A binder for this site on the FlgN protein of Christensenella hongkongensis must cover a long helical surface on which nonpolar side chains lie among charged and polar ones. The chemical problem is to bury the former without stranding the latter away from water or a partner. All structures and binding effects described here, however plausible, are computed rather than measured.

Target sequence: MVERLVGALDQLSALYEKMLELSTRKNECIVKSDVQAVGDIVKEEWLLLSEIGKAEEERARVVCEIDAGVVAGTENITVQNVIDAAQGEEKKRLSAVVDRLKALIDMQKKLNAESRALIELQLQYVDFMINTFLKEPQVSNIYGNSGIVEETETEHKGIIDNQV

Starting binder, an 86-residue minibinder: DDDDDDDDDDDDEKIQKVREELARALLQQAQIVELIPESRKLRKAAADMRRSGKSDKSKKDVYRQMRRLKRAVDDFLDNFDDDDDD

A model of the two together, with the target as the first chain:
């Protein structure tokens, strides 16, 4: 029974190792602005995320089977409860696999945050370039006429098109 | 003080949170994939228009598309802050 839980956790760990590799490559592609590659990797990440979901369901099933076989006193047991009840070599193996999975999860959280930050920086740069483009006539008029009121900063906002 | 608490977290909840964060991040990233290349195309078109003296209608069209793109970018940047503190 504990051996089955160790196996399910090993499967999750292997899938998260693959996800870490994918997410690392994605972040490299984000830095390069290789949008096609980022999109392709995101599709692979979605497929792998589905596999992780199935592996998590299997892990949950194994924990429920252990709970059903354990004498009453623990009613919705967790993996930590199984560790606490285990002894000897089974406890060592289970603890090691759980520690490995926790480390992988923490690394994946860091990669998720990095991806978000890299994309946000790219979008902030895009936003800055758009703002600069939309304001160029205003800046030119301000500096060219020293003290002259700028052209309406919204020349295109309220007059030309509200269909945007 | 600190709500990120790895020591007393249920391992099942940690795994579920990472899966949910991944799913949401991937959805956002799939939506953003088209905005960046579209912005490059519009900036190039705008630069070409400034050098070539194209018609006023073409300039108005580029401005309109740039404002639309800015709104889309602003919307995505606001969504990145939906998990920030409050």
């Amino acid at each position: 029974m504990v051996e089955r839980l160790v196996g399910a956790l090993d499967q999750l760990s292997a899938l998260y190792e693959k996800m870490l590799e994918l997410s690392t490559r994605k972040n490299e592609c984000i830095v390069k602005s290789d949008v096609q590659a980022v999109g392709d990797i995101v599709k692979e990440e979605w497929l792998l995320l589905s596999e992780i979901g199935k592996a998590e369901e299997e892990r949950a099933r194994v924990v429920c089977e252990i709970d059903a076989g354990v004498v009453a006193g623990t009613e919705n047991i967790t993996v930590q409860n199984v560790i606490d009840a285990a002894q000897g070599e089974e406890k060592k193996r289970l603890s090691a696999v759980v520690d490995r999975l926790k480390a992988l999860i923490d690394m994946q959280k860091k990669l998720n945050a990095e991806s978000r930050a890299l994309i946000e920086l790219q979008l902030q740069y895009v936003d800055f370039m758009i703002n600069t483009f939309l304001k160029e006539p205003q800046v030119s008029n301000i500096y060219g006429n020293s003290g002259i009121v700028e052209e309406t900063e919204t020349e295109h906002k309220g007059i030309i098109d509200n269909q945007v | 003080d600190d709500d990120d608490d790895d020591d007393d977290d249920d391992d099942d909840e940690k795994i579920q949170k990472v899966r949910e964060e991944l799913a949401r991040a991937l959805l956002q990233q799939a939506q953003i994939v088209e905005l960046i290349p579209e912005s490059r195309k519009l900036r190039k078109a705008a630069a070409d228009m400034r050098r070539s003296g194209k018609s006023d209608k073409s300039k108005k069209d580029v401005y309109r598309q740039m404002r639309r793109l800015k709104r889309a970018v602003d919307d995505f940047l606001d969504n990145f802050d939906d998990d920030d503190d409050d």

The binder meets the target with two helices. Each candidate carries substitutions in the incumbent, the best design so far, and is compared with it.

## Candidate 1: D12E

Following D12E, the complex shows impaired predicted binding. Asp12, in the binder's first helix, forms a salt bridge with target Arg59, whereas Glu12 cannot be placed with confidence. The charge is conserved, so the extra methylene may be at fault, although the geometry is uncertain. The starting design remains the incumbent.

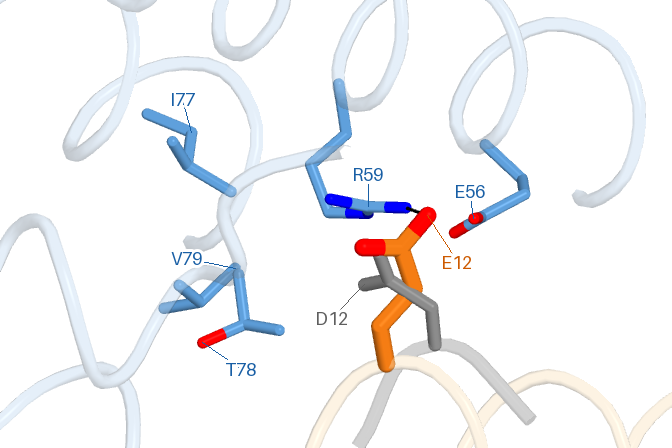
D12E near target Glu56 and Arg59, with the old side chain gray, the new one orange and target residues blue. Only one of the repeated predictions is pictured each time, with dashes for its possible hydrogen bonds; the discussion ignores those that don't recur across predictions.

## Candidate 2: D11L+E21D+A25N

In the presence of D11L+E21D+A25N, all in the first helix, predicted binding is enhanced. Leu11 gives up a salt bridge with target Lys102 but packs against Val79, Val98, Leu101 and Lys102. Glu21 only grazed the target, whereas Asp21 hydrogen-bonds to Asn112 and pairs with Arg116. Asn25, replacing an alanine without lasting contacts, hydrogen-bonds to target Arg116 and the Asn112 backbone.

Both nonpolar burial and polar pairing could contribute, but the binder also repositions, and no single substitution can be credited. This candidate becomes the incumbent.

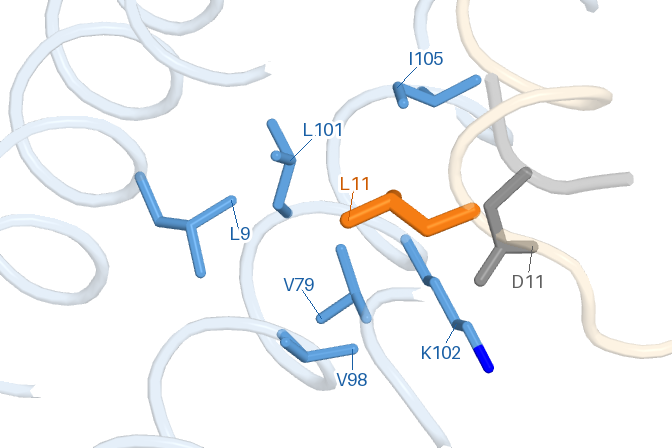
D11L with target Val79, Val98, Leu101 and Lys102.

## Candidate 3: R67Q

Predicted engagement of the target by the R67Q variant persists essentially unchanged. Arg67, in the second helix, has no stable contact, while Gln67 rests against target Leu134. This added contact seems to be worth little, and the substitution is not kept.

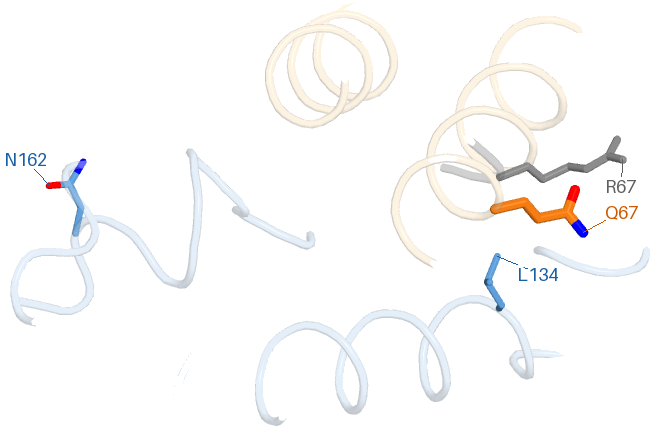
R67Q beside target Leu134.

## Candidate 4: F76L

With F76L, predicted binding improves greatly. Phenylalanine and leucine at this second-helix position both pack against target Leu123, but the binding pose changes. Binder Ile15 gains contact with target Ile105, Arg19 with Leu49, and Gln28 hydrogen-bonds to Arg116, while Asp21 loses its partners.

The smaller, flexible side chain may let the helices settle more favorably, although the local contacts do not explain so large a gain. F76L joins the incumbent.

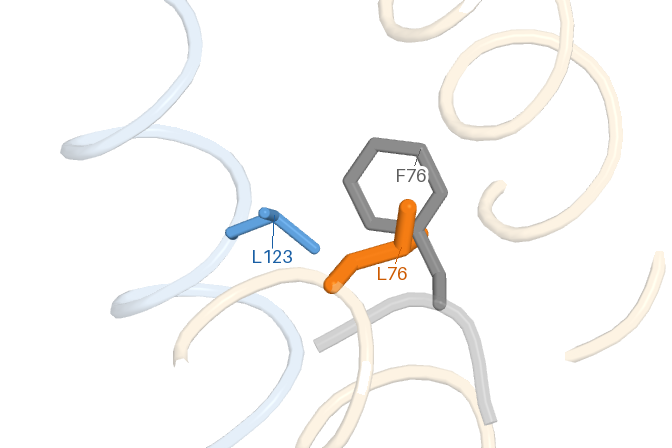
F76L beside target Leu123.

## Candidate 5: R50H+Y63K+M66S

The model suggests that R50H+Y63K+M66S hinders recognition of the target. Neither residue at binder position 50 makes a lasting contact. In the second helix, Lys63 still touches target Leu134 but lacks the tyrosine's hydrogen bond to its backbone. Met66 covered target Ile130, Phe133 and Leu134, whereas Ser66 reaches only Leu134.

Uncovering this nonpolar patch is a plausible cost, though the substitutions are not separated. The incumbent stands.

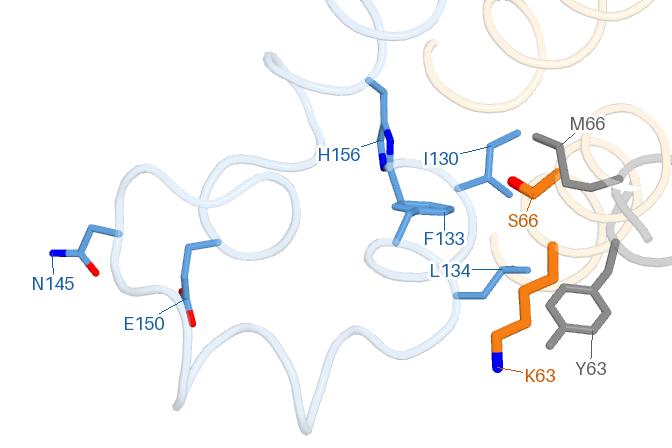
Y63K+M66S with target Ile130, Phe133 and Leu134.

## Candidate 6: I36M

Following I36M, the complex shows essentially unchanged predicted binding. Methionine lies against target Val35 and Val126, just as isoleucine does, suggesting that this first-helix position accepts either nonpolar shape. Ile36 is retained.

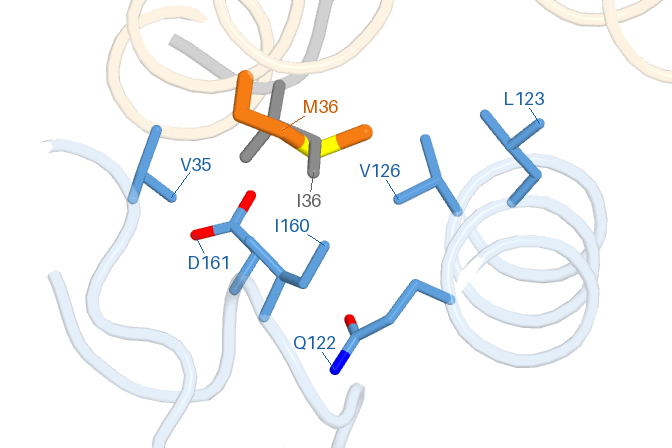
I36M with target Val35 and Val126.

## Candidate 7: A46L

In the presence of A46L, computed binding is diminished. Ala46, late in the first helix, packs against target Phe133, but the larger leucine holds no steady contact. The binder moves, and its Val33 loses target Val35 and Val38. There may be room for little more than a methyl group here, and alanine stays.

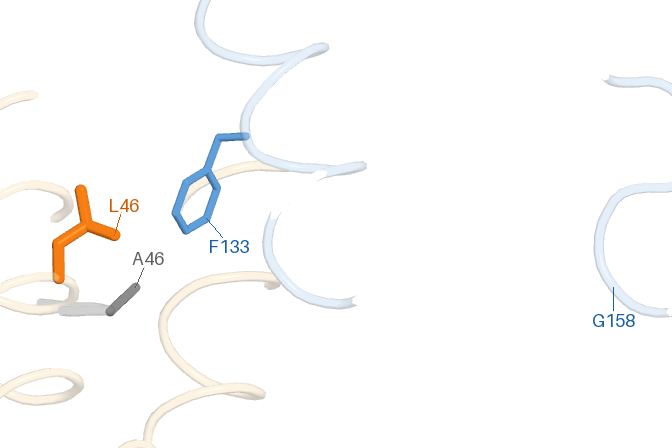
A46L near target Phe133.

## Candidate 8: R43G

Modelled engagement by the R43G variant remains about the same. Arg43, in the first helix, hydrogen-bonds to the backbone of target Met129, and glycine offers no replacement. The bond appears dispensable, perhaps because water competes for it. The incumbent keeps Arg43.

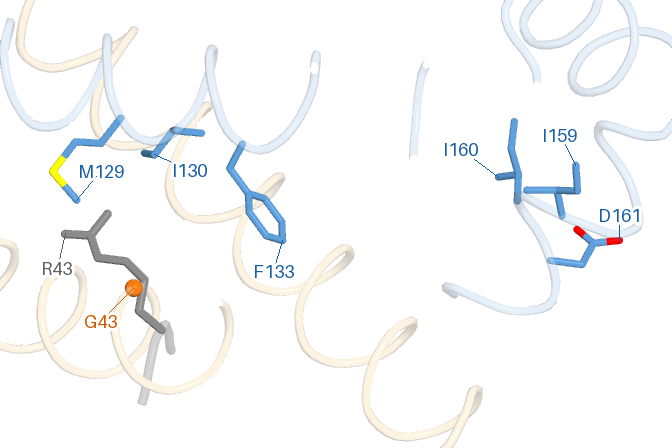
R43G near target Met129 and Phe133.

## Candidate 9: L77F

With L77F, predicted binding suffers. Leu77, in the second helix, packs against target Leu123 and Asp127, and phenylalanine adds Gln124. However, the pose moves, separating binder Gln28 from target Arg116 and binder Val33 from Val35 and Val38. The ring may gain local contact at the expense of the wider fit, and it is not carried forward.

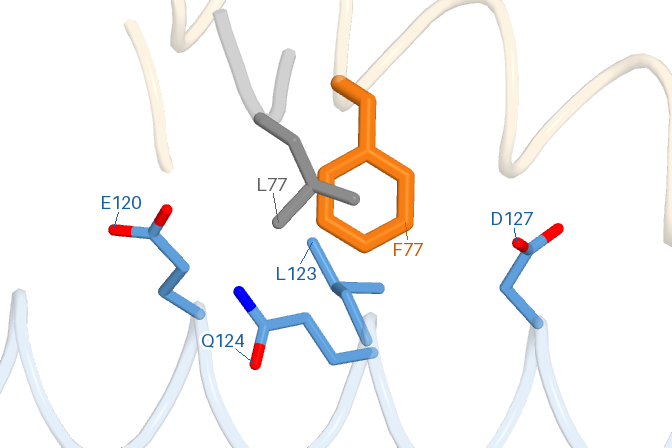
L77F with target Leu123, Gln124 and Asp127.

## Candidate 10: L69Y

The model suggests that L69Y weakens recognition of the target. Leu69, in the second helix, touches target Ile130, and tyrosine reaches Val126 as well. The binder again shifts, losing the hydrogen bond from its Gln28 to target Arg116. A bulky, hydroxyl-bearing ring may fit poorly against these aliphatic residues. Leu69 remains.

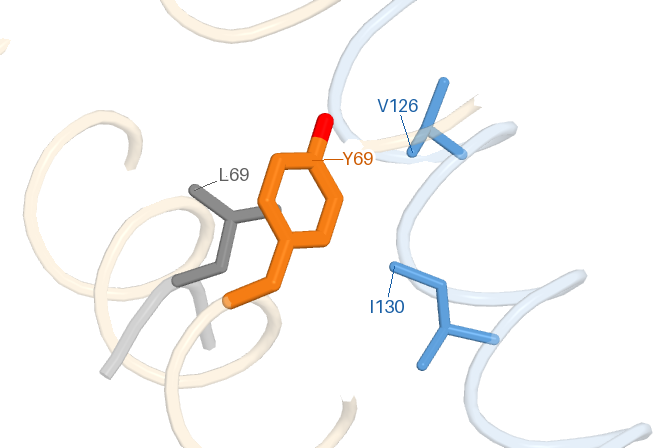
L69Y with target Val126 and Ile130.

## Candidate 11: N25E+L27F+R67K

Following N25E+L27F+R67K, the complex shows little change in predicted binding. Binder position 25 trades a hydrogen bond to the backbone of target Asn112 for a salt bridge with Arg116. Phe27 only brushes target Trp46, against which leucine packed, while Lys67 sits closer against target Leu134 than arginine did. Gains and losses may cancel, or each may be small. None of these substitutions is adopted.

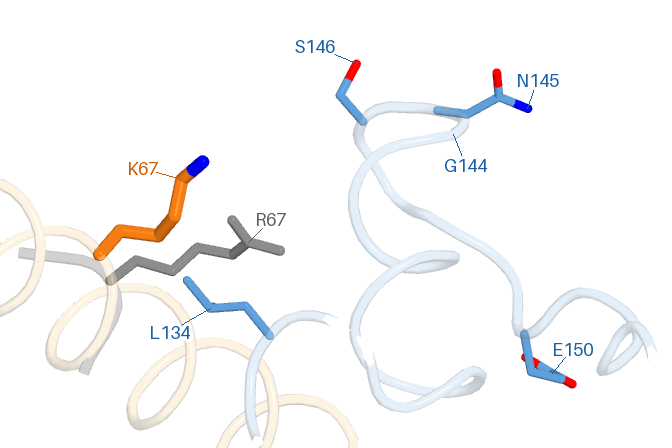
R67K beside target Leu134.

## Candidate 12: Y63T

In the presence of Y63T, computed binding appears unaffected. Binder Tyr63 packs against target Leu134 and hydrogen-bonds to its backbone, whereas the short threonine makes only glancing contacts. The tyrosine thus seems inessential, which points tentatively toward M66S in candidate 5, although lysine and threonine need not behave alike. The incumbent is unchanged.

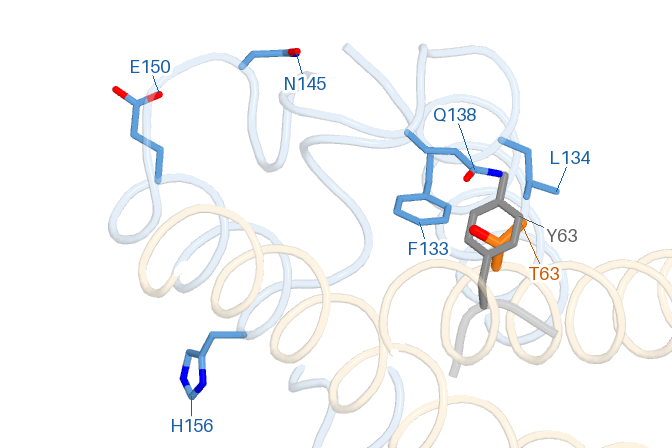
Y63T near target Phe133, Leu134 and Gln138.

## Candidate 13: L69I

Predicted engagement by the L69I variant holds about level. Isoleucine loosens the contact that binder Leu69 makes with target Ile130, at no evident cost. Taken with L69Y, this suggests that avoiding excess bulk matters more here than close packing. Leucine is kept.

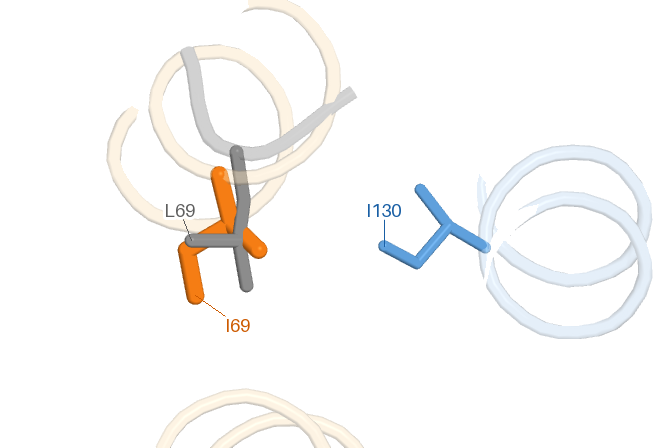
L69I beside target Ile130.

## Candidate 14: L11E

With L11E, predicted binding is essentially unaffected. Glutamate keeps the binder's contact with target Lys102 but gives up Val79, Val98 and Leu101. Covering that nonpolar patch therefore seems optional, which cautions against attributing the gain in candidate 2 to D11L. Leu11 stays in the incumbent.

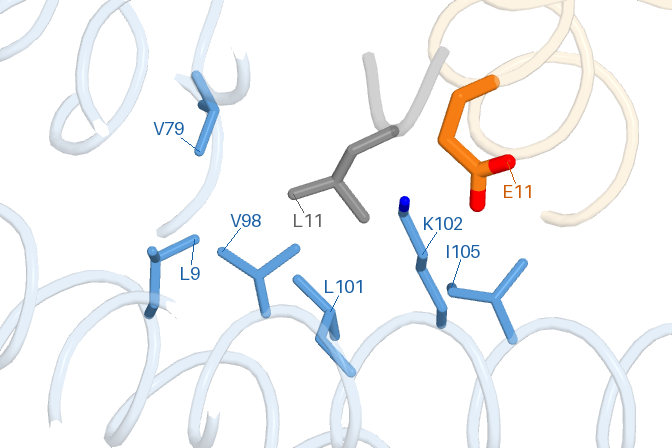
L11E with target Val79, Val98, Leu101 and Lys102.

## Candidate 15: K59I

The model suggests that K59I enhances recognition of the target. Neither lysine nor isoleucine at this second-helix position makes a lasting target contact. Elsewhere, binder Asn25 gains packing against target Arg116, and binder Ser39 against Ile130. The effect is presumably indirect, and the contacts do not establish its cause. K59I is carried forward.

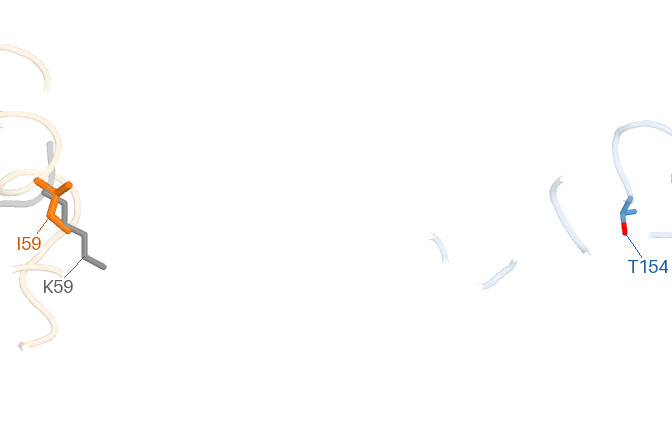
K59I shown with target Thr154.

## The final design

The best design carries D11L+E21D+A25N+K59I+F76L. It is predicted to bind far better than the starting design, through a confidently modelled interface.

Final sequence: DDDDDDDDDDLDEKIQKVREDLARNLLQQAQIVELIPESRKLRKAAADMRRSGKSDKSIKDVYRQMRRLKRAVDDLLDNFDDDDDD

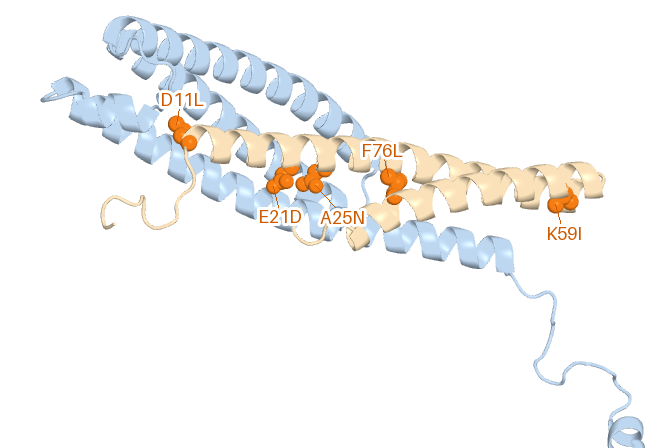
The final complex, with the target pale blue, the binder pale orange and side chains that differ from the start as orange spheres.

## What the target wants from a binder

The predictions favor an extended nonpolar face with polar partners alongside it. In the first helix, binder Ile15, Val18, Leu22 and Leu26 cover target Ile105, Met19, Leu49 and Trp46, while Ile32, Val33 and Ile36 meet Ile119, Val35 and Val126. In the second, Met66 covers target Ile130, Phe133 and Leu134, and Val73, Leu76, Leu77 and Phe80 surround Leu123. Many of these positions are never varied, so their importance is inferred from the structure.

Among polar contacts, binder Asp12 pairs with target Arg59 and is preferred to glutamate, and binder Lys70 pairs with Asp127. Binder Asp21, Asn25 and Gln28 line target Asn112 and Arg116, though their individual contributions are unresolved.

Side-chain size gives the clearest guidance. The predictions favor leucine over phenylalanine at binder positions 76 and 77, leucine or isoleucine over tyrosine at 69, and alanine over leucine at 46. They also favor isoleucine over lysine at 59, away from direct contact, and tolerate the single substitutions made at 11, 36, 43, 63 and 67. They argue against adding bulk merely to touch more of the target and, less firmly, against replacing Met66 with a small polar residue.